Side-chain requirements of a nanobody against archaeal ribosomal protein L18e

A helical histidine near the N-terminus, able both to pack against a partner and to hydrogen-bond with it, is the most distinctive residue of this largely charged site. The target is L18e, a protein of the archaeal 50S ribosomal subunit, and the binder is a nanobody. All structures and outcomes here come from computation, and no affinity has been measured.

Target sequence: MTLEHKNERLKELISSLKKQSLEQKTGLWKRIALELERPTRQHRVVNLSKIEHNVKDNDVIIVPGKVLSGGQLTKKVTIYAYQYSKSVADKLNGNVMDIEDAMKKYPNGKNLKIIG

Starting nanobody: QVQLVESGGGLVQAGGSLRLSCAASGRDVPLKVSGWFRQAPGKEREIVGAINELSGKTYYADSVRGRVTISRDYAQNTVYLQMNSLKPEDTAVYYCAASRKFIPRSRFIPEKFDYWGQGTQVTVSS

The two are predicted to dock like this:
């Protein structure tokens, strides 16, 4: 059940991303969907230090993969990811959320950065 | 913190219809799944149906399939349960529930839901 449950979420997310890309006539959601369609071993893995070196204060970013807690993040950024560890959520005081949340808050994806 | 408040319960004759409402309030993280559970006297709380907040896809328990519909009003932040062709065995306390995380269809069990309303009584008389 566990592996199939993860596949169900991923399938739903990919389908929703492609639908939203068509509805909003933007490429961002489709690009994220394509990254997530890759085999799980090829999904992006990004430590906080990589995010620190690639963002500015007040950026809103999407990681089409997993965020790990390695390093330090001192900049004020909003992070959406497919997966993130509990330690990342703790370090960021909950300022890390799922990609699904970004889709609801930013329907057209304008000004969002993809990291990874 | 999210607070859920049910309304619309009451007494209805068999064959009748009733619409339950679940208003969500509070500024908190977005919800991923919303749903309805029910609990008849002496029985376990059971899923009635659920809606994926992102896709809008719905799930209904076999015992109510074809007789209930879940819908969502994003502007009013309200989830509805429309119940038709009500039977005496539908008599129960109905609970609105929501989760901050995705729940697979096979796992709609009470332990997976983070937020609960206080419940509203539905009584179906013969």
């Amino acid at each position: 059940m566990t592996l199939e449950h993860k596949n169900e979420r991923l399938k739903e997310l990919i389908s929703s991303l492609k639908k939203q890309s068509l509805e909003q006539k933007t490429g961002l959601w489709k690009r994220i969907a394509l990254e997530l369609e890759r085999p799980t071993r090829q999904h992006r893995v990004v430590n906080l230090s990589k995010i620190e070196h690639n963002v500015k204060d007040n950026d809103v970013i999407i990681v089409p993969g997993k965020v790990l807690s390695g390093g330090q993040l001192t900049k004020k950024v909003t992070i959406y990811a497919y997966q993130y560890s509990k330690s990342v959520a703790d370090k960021l005081n909950g300022n890390v959320m799922d990609i699904e949340d970004a889709m609801k808050k930013y329907p057209n994806g304008k000004n969002l950065k993809i990291i990874g | 913190q999210v607070q859920l408040v049910e309304s619309g319960g009451g007494l209805v004759q068999a064959g009748g219809s009733l619409r339950l409402s679940c208003a969500a309030s509070g500024r908190d993280v977005p919800l991923k799944v919303s749903g309805w559970f029910r609990q008849a006297p002496g029985k376990e709380r059971e899923i009635v149906g659920a809606i994926n907040e992102l896709s809008g896809k719905t799930y209904y328990a076999d015992s109510v399939r074809g007789r209930v519909t879940i819908s969502r009003d994003y502007a009013q932040n309200t989830v509805y349960l429309q119940m038709n062709s009500l039977k005496p065995e539908d008599t129960a306390v109905y609970y609105c529930a929501a989760s901050r995380k995705f729940i697979p269809r096979s796992r709609f069990i009470p332990e997976k839901f983070d937020y609960w309303g206080q419940g509203t009584q539905v009584t179906v008389s013969s």

Residues are numbered sequentially along each chain, not by an antibody scheme. In the starting model, CDR3 residues P104, S106 and R107 gather around the target histidine, H5, while binder F102 and R105 meet target E8. In CDR2, L54 lies against target S16, E100 and M103, and K57 pairs with target E12. In CDR1, P30 and K32 face the acidic patch formed by target D98, E100 and D101. Each candidate is made from, and compared with, the best design so far, called the incumbent. Mutations always refer to the binder.

1. S106K, in CDR3, is predicted to be neutral. The serine hydrogen-bonds to target H5, whereas the longer, more flexible lysine finds no lasting partner. That hydrogen bond therefore seems to contribute little by itself. The starting design remains the incumbent.

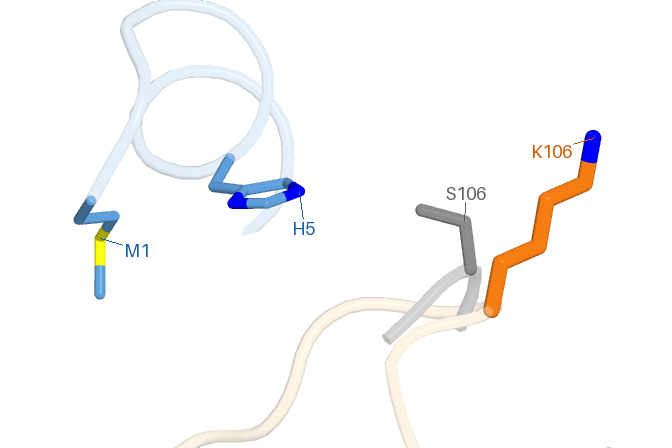
S106K beside target M1 and H5, with the old side chain in gray, the new one in orange and target residues in blue. The close-ups each come from a single predicted structure, whose polar contacts are dashed; the text follows the consensus of the predictions, so the two can differ.

2. P30F, in CDR1, is predicted to bind more tightly. The proline rests on target D101, while the phenylalanine lies against target E100 and K104. Both have nonpolar methylene groups behind their charged tips, and covering these with a broad ring is a plausible source of the gain. This candidate becomes the incumbent.

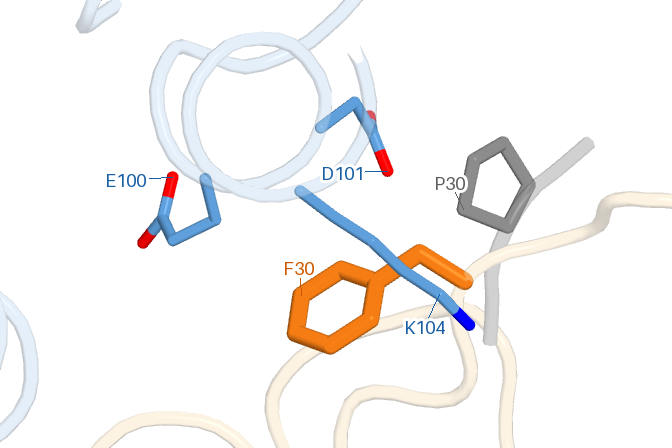
P30F with target E100, D101 and K104.

3. K32R in CDR1, combined with F102K and R105K in CDR3, scores far below the incumbent. Beforehand, binder K32 forms salt bridges with target D98 and D101, binder F102 lies across target E8 and R9, and binder R105 holds E8 through a salt bridge and a backbone hydrogen bond. The mutant cannot be placed reliably, so its contacts are unknown. Exchanging lysine and arginine preserves charge but alters geometry, while F102K trades a ring for a charge. The loss cannot be assigned to any single mutation, and none is kept.

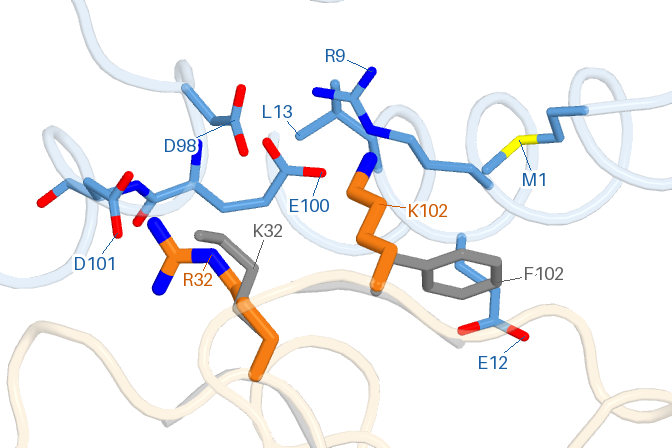
K32R and F102K, overlaid on the incumbent's pose, near target R9, E12, D98, E100 and D101.

4. The candidate carrying V29I in CDR1 with F102W and R105W in CDR3 is expected to be a weaker binder. Binder V29 has no persistent target contact, whereas both tryptophans replace residues that touch target E8. Added bulk or the lost positive charge could be responsible, but the model gives no dependable pose, and this candidate does not separate the mutations. The incumbent stands.

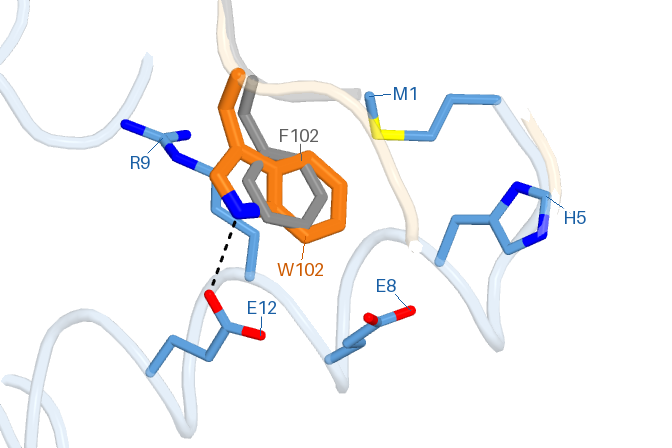
F102W with target H5, E8, R9 and E12.

5. F102L alone is predicted to be strongly deleterious. The phenylalanine's packing against target E8 and R9 gives way to a complex with no well-defined arrangement. Leucine is still hydrophobic, but it is smaller and branched, which suggests that this part of the helix favors a broad, flat face. The binder keeps F102.

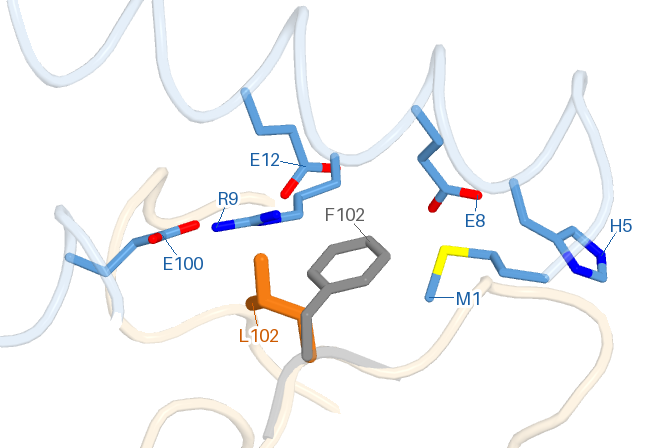
F102L, overlaid on the incumbent's pose, near target H5, E8, R9 and E12.

6. With R105N, the nanobody is predicted to bind far more weakly. The arginine makes a salt bridge and a backbone hydrogen bond with target E8, and the mutant's placement is uncertain. Asparagine can form hydrogen bonds, but it is short and uncharged, and probably cannot engage the glutamate as arginine does. The mutation is discarded.

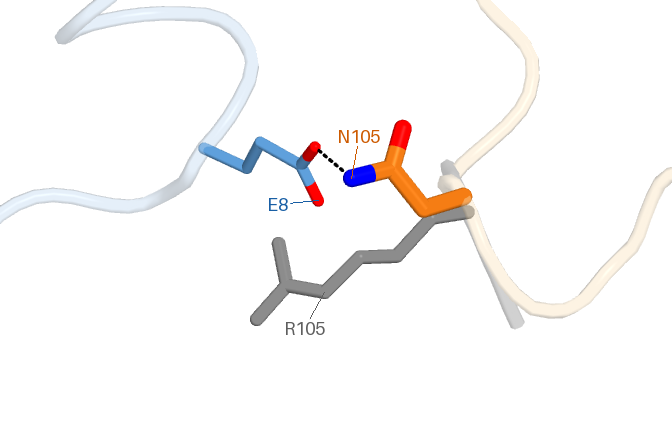
R105N beside target E8.

7. L54F, in CDR2, scores far below the incumbent. The leucine sits among target S16, E100 and M103, where helices from opposite ends of the sequence meet. No trustworthy pose emerges with phenylalanine. Its larger, rigid ring may not fit the space that leucine fills, and the leucine stays.

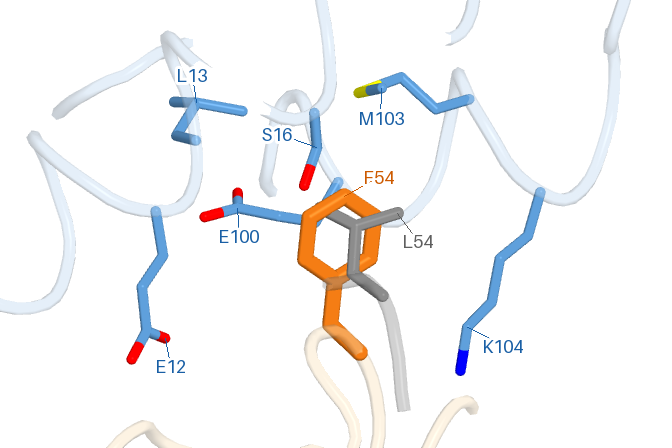
L54F among target L13, S16, E100 and M103.

8. P104N, in CDR3, is expected to give a much weaker binder. The proline rests against target H5, while the asparagine variant has no reliable placement. Proline both supplies a nonpolar ring and restricts the backbone, so a flexible polar replacement may cost packing, loop shape or both. The incumbent is unchanged.

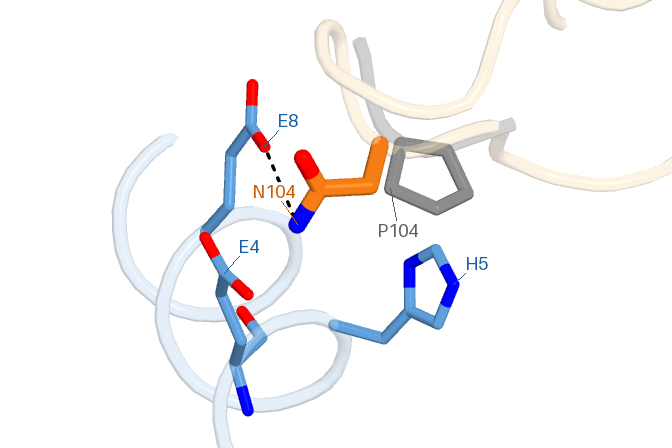
P104N with target E4, H5 and E8.

9. L54R is predicted to be strongly deleterious. Although target E100 is a possible charge partner, the leucine's contacts with target S16, E100 and M103 are replaced by no convincing arrangement. Taken with L54F, this suggests that the position needs a compact nonpolar side chain, whatever charges lie nearby. Leucine is again retained.

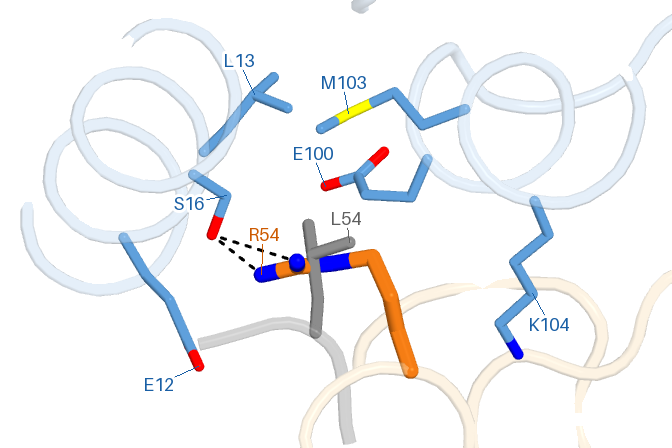
L54R among target E12, S16, E100 and M103.

10. D28Y, in CDR1, scores about level with the incumbent. The aspartate makes no sustained contact, and the tyrosine only grazes target K104. The position appears too peripheral for this change of size and charge to matter, and the mutation is not carried forward.

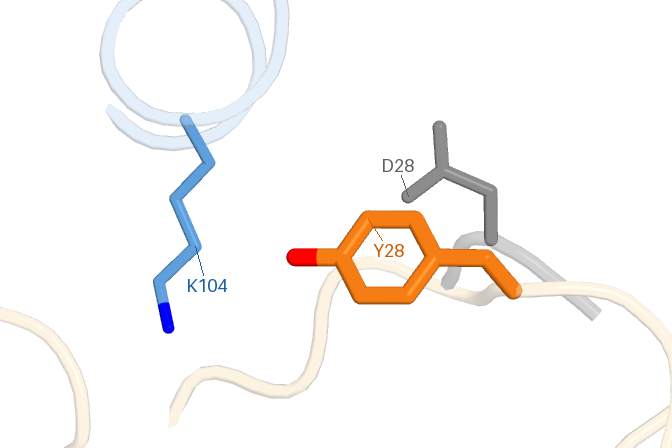
D28Y near target K104.

11. The F102M candidate is predicted to bind far more weakly. As with leucine, removing the ring that covers target E8 and R9 leaves the pose unresolved. Methionine is longer and more adaptable than leucine, so the result strengthens the inference that hydrophobicity alone is insufficient here and that aromatic shape matters. The incumbent holds.

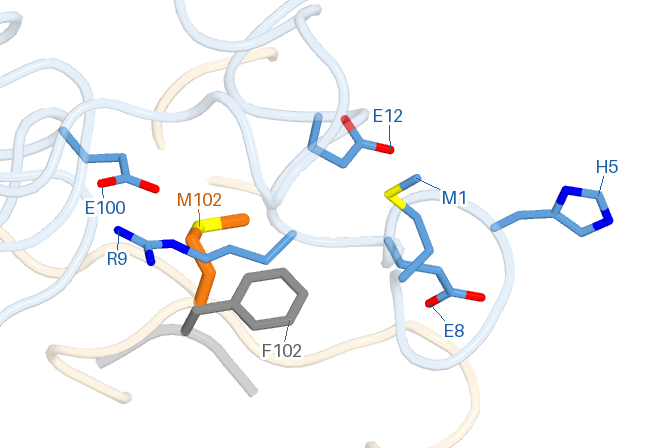
F102M with target H5, E8, R9 and E12.

12. R105W, now on its own, scores below the incumbent. The tryptophan preserves the backbone hydrogen bond to target E8, lies against that residue and makes a further hydrogen bond to it, but the salt bridge is gone. A large hydrogen-bond donor seems to replace arginine in part, which would explain a milder loss than with asparagine. Arginine is kept.

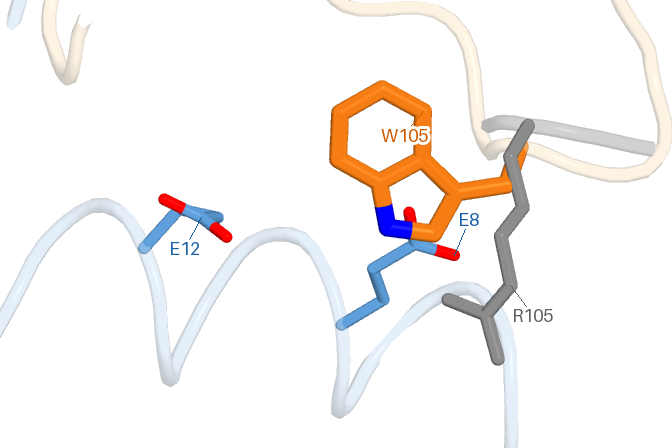
R105W beside target E8 and E12.

13. N52R, in CDR2, is predicted to be beneficial. The asparagine only just reaches target E12, whereas the arginine lies along E12 and forms salt bridges with both it and target E8. These glutamates are about one helical turn apart, and a long, positively charged side chain appears well suited to spanning them. The new incumbent carries P30F and N52R.

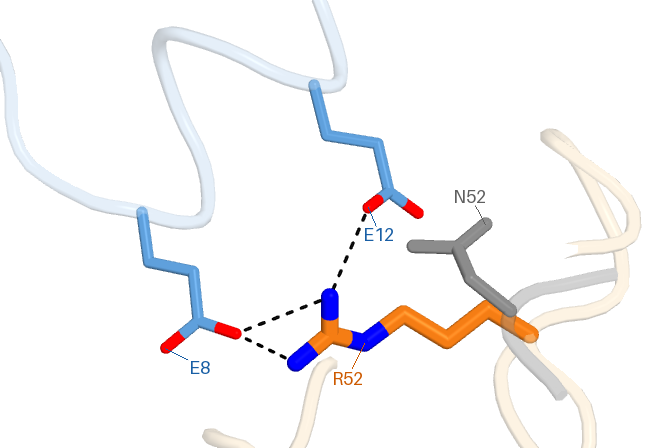
N52R with target E8 and E12.

14. Together, V33N in CDR1, E53Q in CDR2 and F102W in CDR3 are expected to make a stronger binder. Binder position 33 has no stable contact before or after, and position 53 gives up a marginal touch on target K104. The tryptophan covers target E8 and R9 as the phenylalanine did. Elsewhere, binder F30 settles against target E100, and framework Y74 gains packing and a backbone hydrogen bond with target K104. Binder F30 also leaves target K105, while binder L31 and S55 lose hydrogen bonds to target K104 and E12, respectively. The larger ring, the removal of a negative charge near an acidic surface and these rearrangements could each contribute, but none is isolated. All three mutations enter the incumbent.

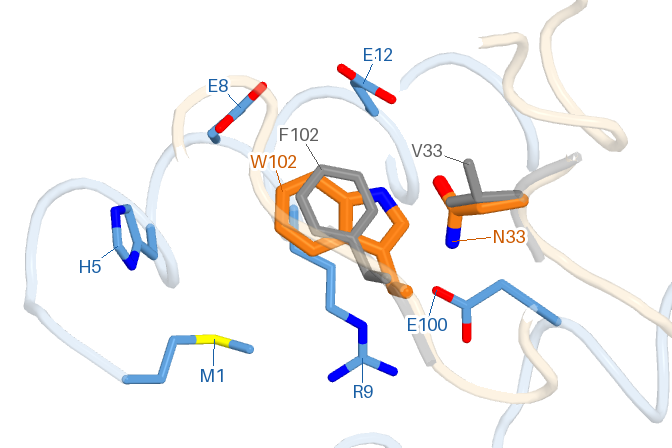
F102W and V33N with target H5, E8, R9, E12 and E100.

15. Y59R, in CDR2, is predicted to leave binding about unchanged. The tyrosine hydrogen-bonds to target E12, but the arginine finds no consistent partner. Binder S55 and K57 pick up contacts with target E12 as binder R52 stops packing against it, and binder R105 exchanges packing on target E8 for a salt bridge. These shifts may offset one another. The tyrosine stays.

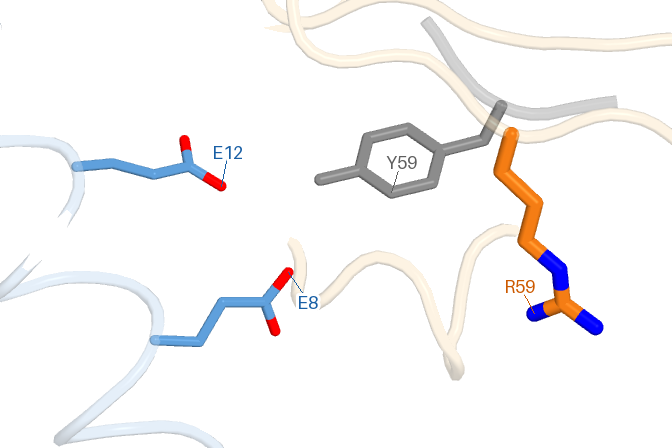
Y59R near target E8 and E12.

16. R105D is predicted to be deleterious. In the incumbent, the arginine lies against target E8 and makes a backbone hydrogen bond to it. The aspartate instead brings a negative charge close to that glutamate, so repulsion and lost contact are the likely costs. Binder Y59 also loses its hydrogen bond to target E12, while binder S55 and N77 gain hydrogen bonds to target E12 and K104, respectively. The mutation is not adopted.

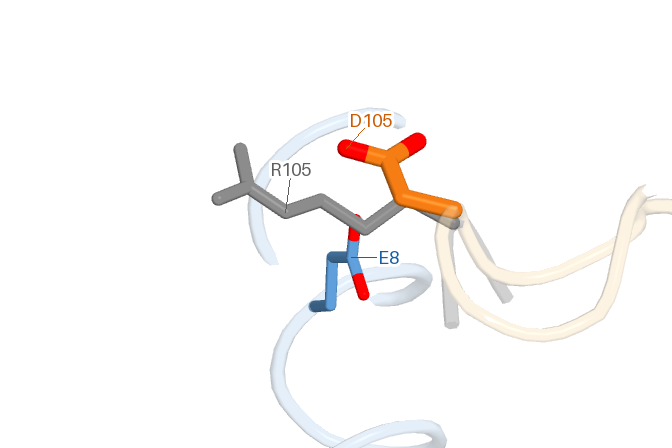
R105D beside target E8.

The best design overall is candidate 14, which carries P30F, V33N, N52R, E53Q and F102W and is predicted to bind far more tightly than the starting nanobody. Its interface is modelled with confidence.

Final nanobody: QVQLVESGGGLVQAGGSLRLSCAASGRDVFLKNSGWFRQAPGKEREIVGAIRQLSGKTYYADSVRGRVTISRDYAQNTVYLQMNSLKPEDTAVYYCAASRKWIPRSRFIPEKFDYWGQGTQVTVSS

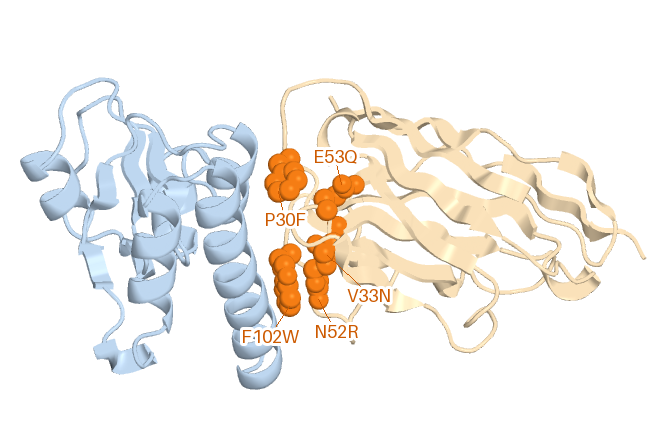
The final complex, with the target in pale blue, the binder in pale orange and side chains that differ from the start as orange spheres.

Along the target's N-terminal helix, the predictions favor a combination of positive charge and ring packing. Arginine at binder position 52 spans target E8 and E12, and arginine at 105 outperforms each single replacement tried, although its salt bridge to target E8 is not present in every model. Binder position 102 favors an aromatic ring over target E8 and R9, either phenylalanine or tryptophan, the latter tested only alongside other mutations. Proline is favored at binder position 104, against target H5.

Toward the target's C-terminal region, the predictions favor a compact leucine at binder position 54, between target S16, E100 and M103, and a phenylalanine at position 30, across target E100 and K104. Binder K32 pairs with target D98 and D101, and binder Y74 meets target K104, though neither is tested alone.

The predictions argue against non-aromatic residues at binder position 102, bulkier or charged ones at 54, asparagine at 104, and short or acidic ones at 105. They show no benefit from a positive charge that finds no partner, as at binder positions 59 and 106, or from a ring that only skims the target, as at 28.